The target is a PPOX class probable F420-dependent enzyme from Actinomycetes.

Target sequence: MSKPDIPSEVVELLKKPNPAVMATVRPDGAPVSVATWYLWDDGRILLNLDAGRKRLEHLRADPRVSLTVLDSDSWYRHVSLQGTVTIEPDPDLSGIDRLSRHYTDKPYPDRDRPRVNAWLDIDTYHTWG

Starting minibinder: DEDEQDRRFLRFALRKADSEPNPSMRDFMEELVEEARNTDNPRKKRTLMAALMFLMSENFPDD

Backbone model:
């Protein structure tokens, strides 16, 4: 198995609904980063995007992702994850609903726009604190 | 100082909600702002602010 052995204290941090930033790579090599919801799911990270975003085109061309998670309870703690995503449809919106309930205790309100899941397989991690 | 930064963030979130064309999304963002303003639980407030950060990011068109 090529995935890192992530310590339990890092997993416990990742299970919280923290602020996070996802970085992706454009076809010209330029980085793009945006705030995102994320969800730890048994060794993988669930991400979700509106199917019409340019970031989805970027991810299909280059699936590399860096996710930075900042511990909302302790300013000096963060986790940086690097890996690749696998894209799949979210046709019943269950993916975005899992994320919405995790952060807001409510389902996601926009039921009309199509969405996709992006499952991050973690290759490396770095933590401070 | 931190309370003032929180108030500034929540005002900005309301301005972004105001420009949201989907009324269900607008109402949702407004509700989250009101919950964040009204809670005495610092963890809940930070979680709601993180939720709003994502929602505002979803409202930026890709350039």

Every structure and every effect on binding described here comes from computation, not experiment.

## Mutant 1

In the starting binder, L32Y/R43W/F54I/D62L replace residues at four separate spots: L32 rests on target T104, R43 pairs with target D73, F54 lies against target T36, W37 and I96, and D62 binds the target's R53–R55 stretch. Predicted binding deteriorates sharply. No reliable pose emerges, so the damage cannot be traced to any one swap.

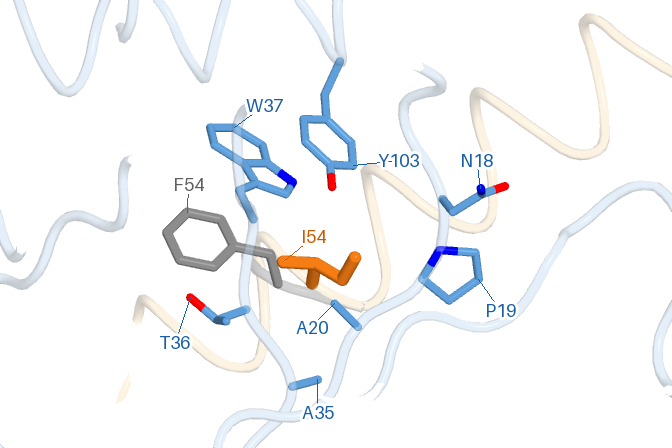
F54→I near target P19, T36 and W37, with the old side chain gray, the new one orange and target residues blue. Here and below, any dashes link polar atoms that lie close in one sampled model; some don't hold up in repeat predictions, and the text doesn't count them.

## Mutant 2

E35→D/R43→H/F60→A alters the salt bridges to target K106 and D73, and a residue whose backbone hydrogen-bonds to target R53. When these swaps are introduced, predicted binding is essentially unchanged. D35 keeps its bridge, H43 hydrogen-bonds to target D73, and A60 keeps the backbone bond, which needs no aromatic ring.

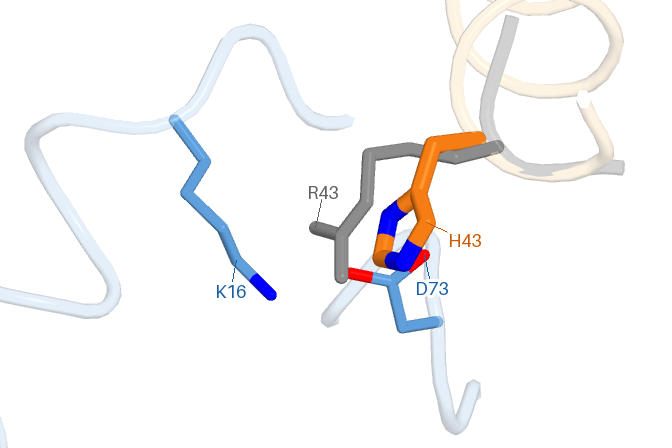
R43→H beside target K16 and D73.

## Mutant 3

The swaps are S19→R/R46→K/P61→G/D62→R. S19 has no stable contact, R46 binds target S72 and D73, P61 grazes target R53, and D62 forms a salt bridge with it. The mutant is predicted to bind no differently. K46 keeps only its packing on target S72, R62 merely brushes target R53, and binder E31 loses its bridge to target K106. These polar links appear dispensable.

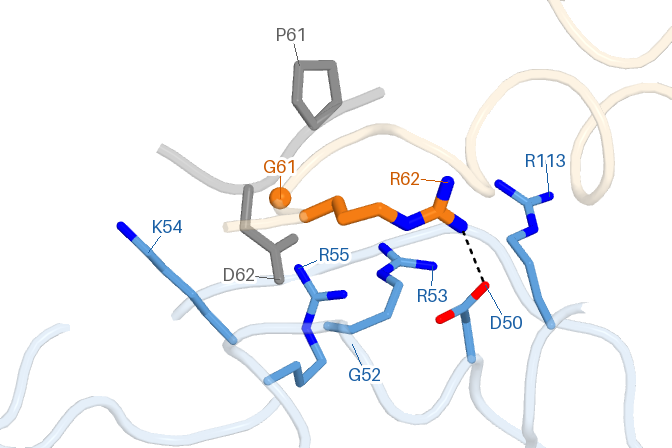
D62→R/P61→G near target R53, K54 and R55.

## Mutant 4

D63→Y replaces the binder's last residue, which only skims target K54. The prediction is a neutral change. The tyrosine just brushes target R53, apparently finding no surface to settle on.

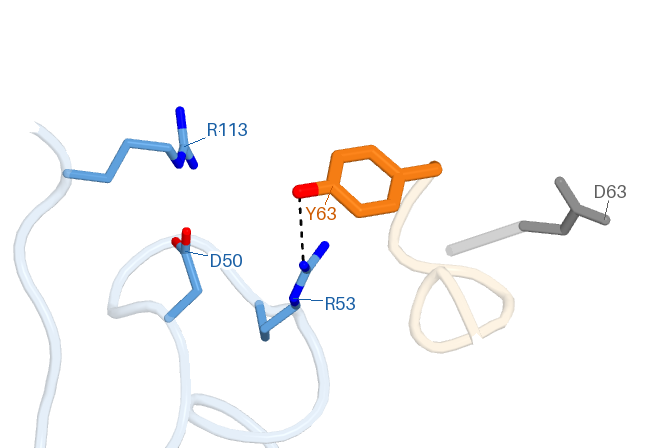
D63→Y near target D50, R53 and R113, with the old binder laid onto the new pose.

## Mutant 5

In M25→I/F28→I/R46→Y/E58→D, M25 and F28 cover the target's T104–D110 stretch, R46 holds target S72 and D73, and E58 pairs with target R115. The binder is now expected to bind far less readily, and has no dependable pose. Losing the F28 ring or the reach of E58 could be responsible, but neither is isolated.

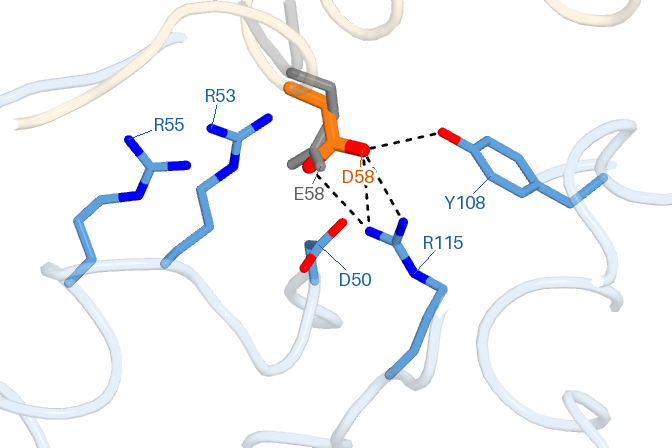
E58→D among target D50, R53 and R115.

## Mutant 6

R43→Y removes a salt bridge to target D73. Relative to the working design, predicted binding holds steady. Y43 leans on target P17 instead, while binder E31 loses its bridge to target K106. Position 43 evidently does not need a positive charge.

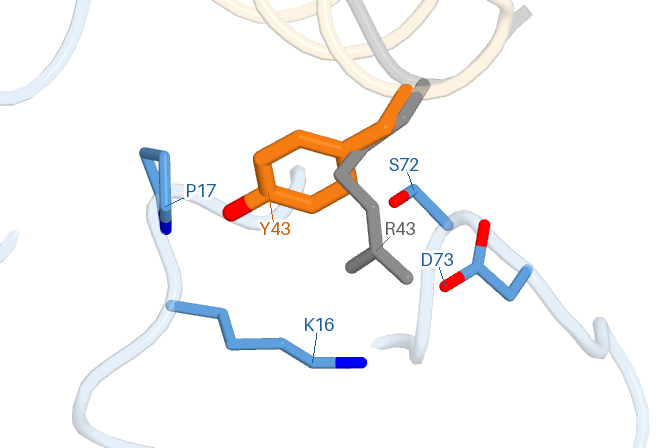
R43→Y near target P17 and D73.

## Mutant 7

D62→E lengthens the acid that pairs with target R53 and hydrogen-bonds to the backbone of target K54 and R55. With this swap, modelled binding stays about the same. E62 adds a bridge to target R55, and binder D63 settles against target K54. Extra ion pairs at the tail may be too exposed to water to matter.

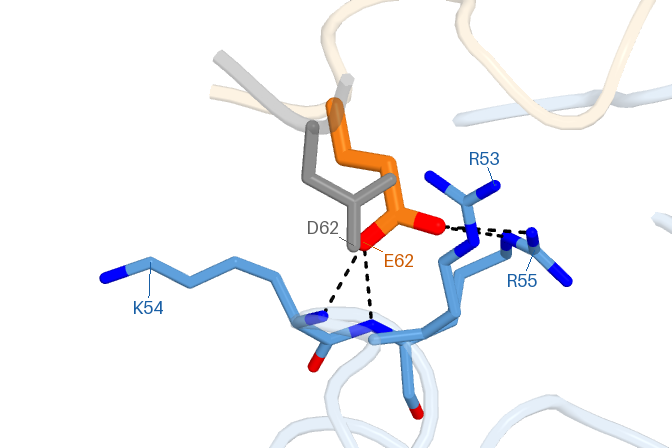
D62→E beside target R53, K54 and R55.

## Mutant 8

M25→F/F60→M/D62→E changes the methionine lying on target Y108, P109 and D110, plus two residues that bind target R53. The swaps are predicted to make the binder bind worse. F25 and M60 keep their predecessors' partners, while E62 no longer reaches target R55. Since D62→E alone is neutral and position 60 accepts alanine in mutant 2, a poor fit of the rigid F25 ring is the likeliest cause.

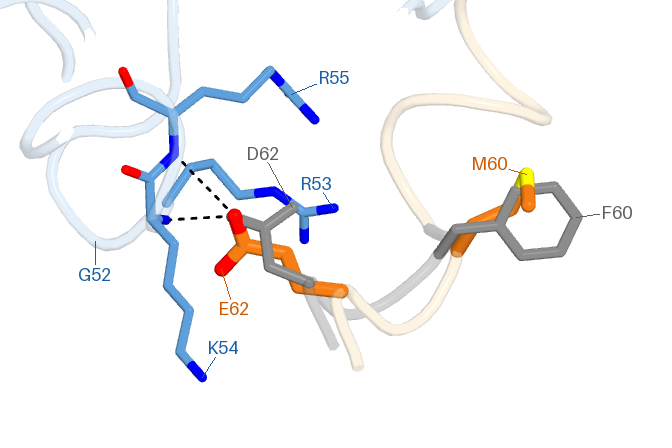
D62→E/F60→M near target R53, K54 and R55.

## Mutant 9

The swaps are F28→Y/E31→D/D63→F. F28 sits against target T104, K106 and P109, E31 pairs with target K106, and D63 skims target K54. The computed result is neutral. Y28 keeps its ring on target K106 and P109 and hydrogen-bonds to target S100 and T104. The shorter D31 loses contact, and F63 finds target V32. Gains and losses may cancel, or all may be minor.

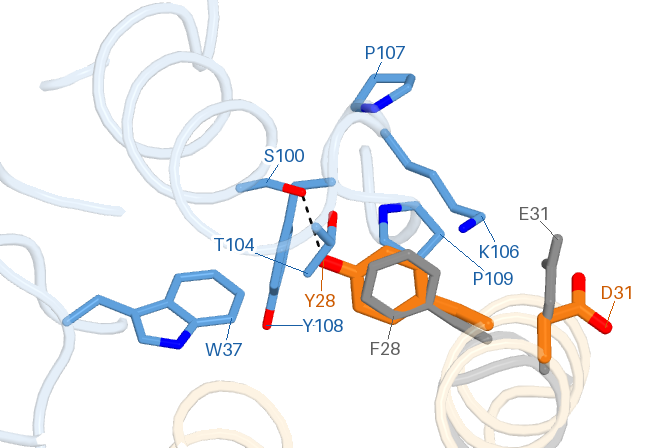
F28→Y/E31→D near target S100, T104, K106 and P109.

## Mutant 10

L32→F/S57→K/N59→H replaces the leucine on target T104 and two residues that graze target R53, with S57 also near target V34 and A35. The binder is now predicted to bind much less readily, and no credible pose is found. As in mutant 1, a ring at 32 may be too bulky; K57 would also bring positive charge toward target R53.

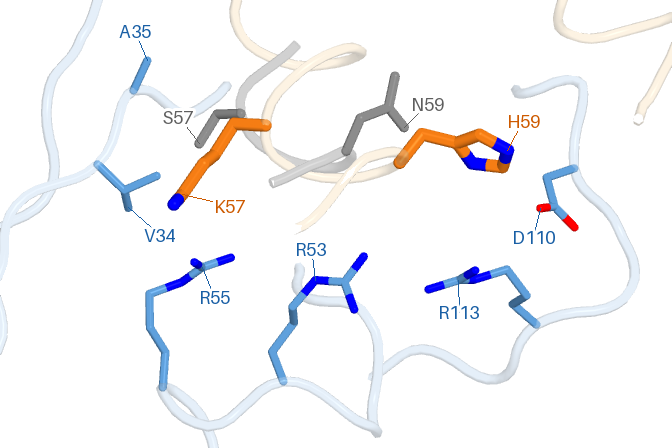
S57→K/N59→H near target V34, A35 and R53.

## Mutant 11

T47→A trims a residue in the binder's third helix that touches target P17 and Y103. Predicted binding improves, and the swap enters the working design. A47 stays on target P17, binder L48 gains contact with target T104, and binder L55 eases off target W37. Removing the branched, polar side chain probably lets the helix seat better.

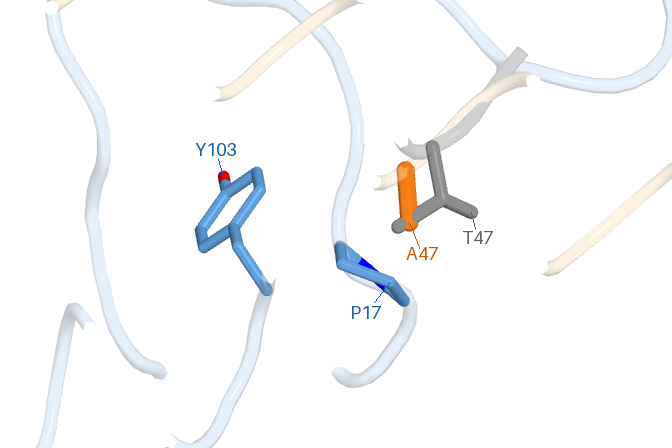
T47→A beside target P17 and Y103.

## Mutant 12

In E35→K/A51→E/L55→I/E58→D, E35 pairs with target K106, A51 rests on target W37, L55 skims target W37 and Y108, and E58 pairs with target R53 and R115. When these swaps are introduced, predicted binding is greatly weakened, leaving no trustworthy pose. Plausible causes include a lysine facing target K106, an acid pressed against target W37, and the shortened acid shared with mutant 5.

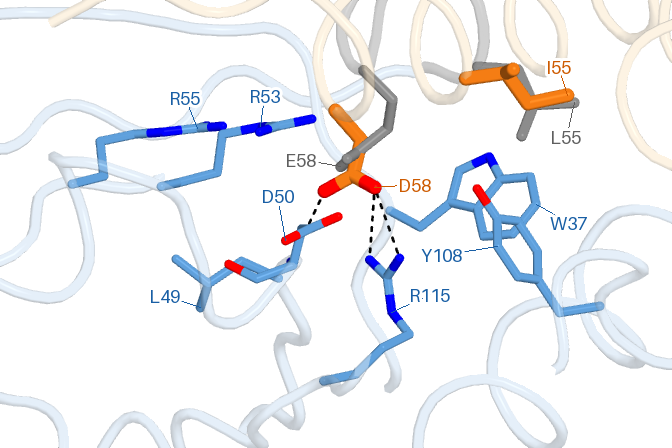
E58→D/L55→I near target W37, R53, Y108 and R115.

## Mutant 13

M25→F/F28→R/L48→K/A50→F alters four nonpolar contacts: M25 and F28 on the target loop around P109, L48 on target T104, and A50 on target P19 and Y103. The mutant is expected to bind far worse, and its pose cannot be placed with confidence. New positive charges near target K106 could be unfavorable, as could a ring in an alanine-sized space.

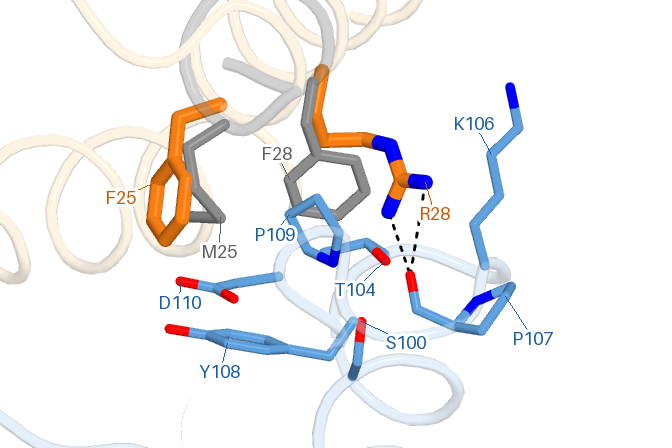
F28→R/M25→F near target T104, K106, Y108 and P109.

## Mutant 14

The swaps are N22→T/M25→I/P42→R/D63→Y. N22 hydrogen-bonds to target D110, M25 covers target Y108 through D110, P42 has no lasting contact, and D63 grazes target K54. The prediction is an improvement, and all four are carried forward.

I25 keeps the methionine's partners, binder S24 joins it on target P109, and Y63 lies on target V32 and V34. T22 gives up the hydrogen bond, R42 stays clear of the target, and binder E31 loses its salt bridge. Better nonpolar packing may explain the gain, though D63→Y alone is neutral in mutant 4.

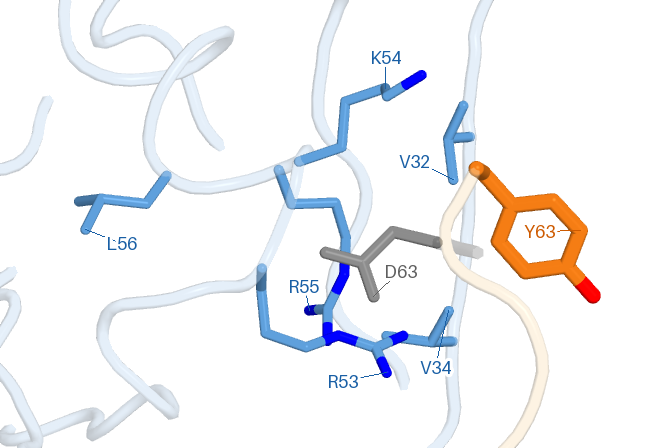
D63→Y near target V32, V34 and K54.

## Mutant 15

Q5→R/I25→M/A47→T/S57→E changes the noncontacting Q5, reverts I25 on the target's P109 loop and A47 on target P17, and replaces S57, which skims target V34, A35 and R53. The binder is now predicted to bind far less readily. M25 misses target D110, T47 touches target P17 and Y103, and E57 meets target A35 without a salt bridge. Binder S24, L48 and A50 lose their holds on target P109, T104 and Y103, while binder A51 and L55 gain contacts. The reversions probably undo the improved seating.

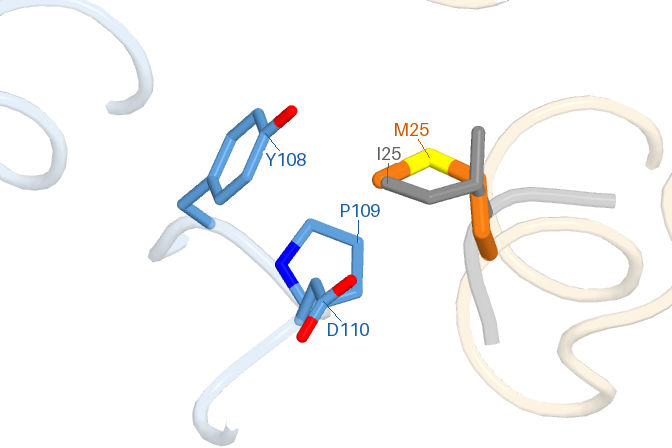
I25→M beside target Y108, P109 and D110.

## Mutant 16

In L32→R/R43→K/A47→L/F54→M, the original residues touch target T104, D73, P17 and the T36–W37 pair, respectively. Relative to the working design, predicted binding deteriorates. K43 keeps the salt bridge and M54 spreads across target P19, A35–W37 and Y103, but L47 hardly engages. R32 sits near the like-charged target K106, and binder E31, E35 and L48 lose contacts. Repulsion and extra bulk at 47 may both contribute.

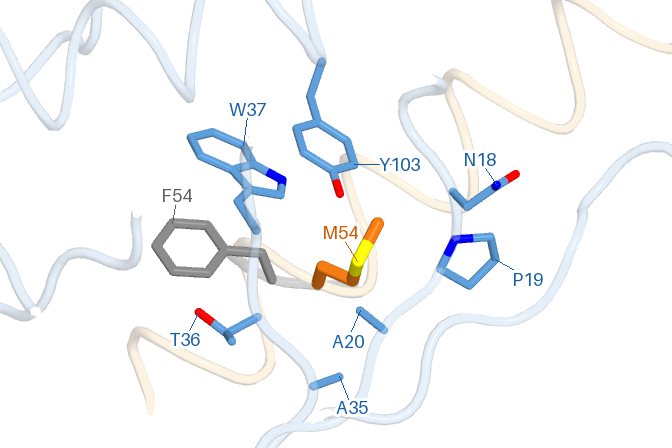
F54→M among target P19, T36, W37 and Y103.

## Mutant 17

E20→V/S57→E/P61→G replaces a loop residue with no steady contact and two residues that lightly touch target R53. When these swaps are introduced, predicted binding is improved, and all three are kept.

E57 packs on target V34 and forms a salt bridge with target R53, while G61 takes over binder F60's backbone bond to that arginine. Binder F54 regains target I96, and binder Y63 leaves target V34 to hydrogen-bond with target R26. V20 makes no contact. Glycine may free the tail to settle around E57, but no swap is isolated, and S57→E and P61→G each appear in an earlier mutant without a gain.

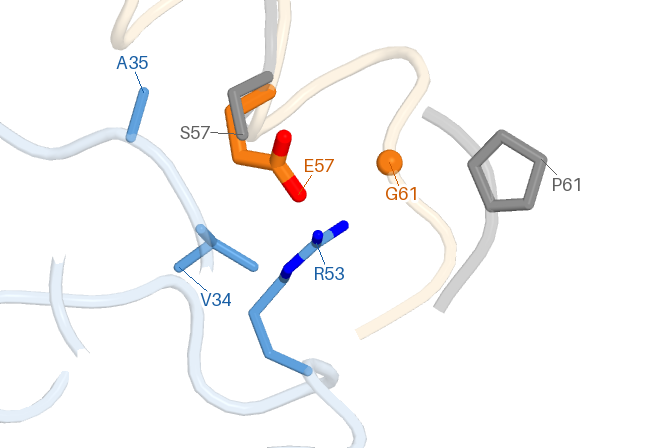
S57→E/P61→G near target V34, A35 and R53.

## Final design

Mutant 17 is the best design overall, predicted to bind far better than the start. It carries E20→V/N22→T/M25→I/P42→R/T47→A/S57→E/P61→G/D63→Y.

Final sequence: DEDEQDRRFLRFALRKADSVPTPSIRDFMEELVEEARNTDNRRKKRALMAALMFLMEENFGDY

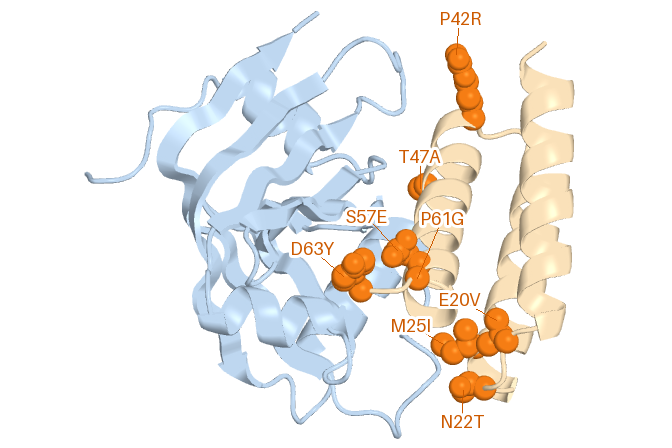
The final complex, with the target pale blue, the binder pale orange and side chains that differ from the start as orange spheres.

The predictions favor a closely fitted nonpolar core. The clearest preference is alanine at binder position 47, against target P17 and Y103. The best design also keeps alanines at 50 and 51 against target P19 and W37, F54 over target T36, W37 and I96, and leucines at 32 and 48 on target T104. The target's P109 loop suits isoleucine at binder 25 and an aromatic ring at 28.

Toward the binder's tail, the predictions favor glutamates at 57 and 58 for target R53 and R115, glycine at 61, and tyrosine at 63 near target R26 and V32. Binder positions 43 and 62 tolerate varied side chains, and adding salt bridges does not by itself help.

Swaps to avoid, on the weaker evidence of combined mutants, are rings at binder 25 or 32, larger residues at 47, 50 or 51, aspartate at 58, and positive charges facing target K106 or introduced at binder 57.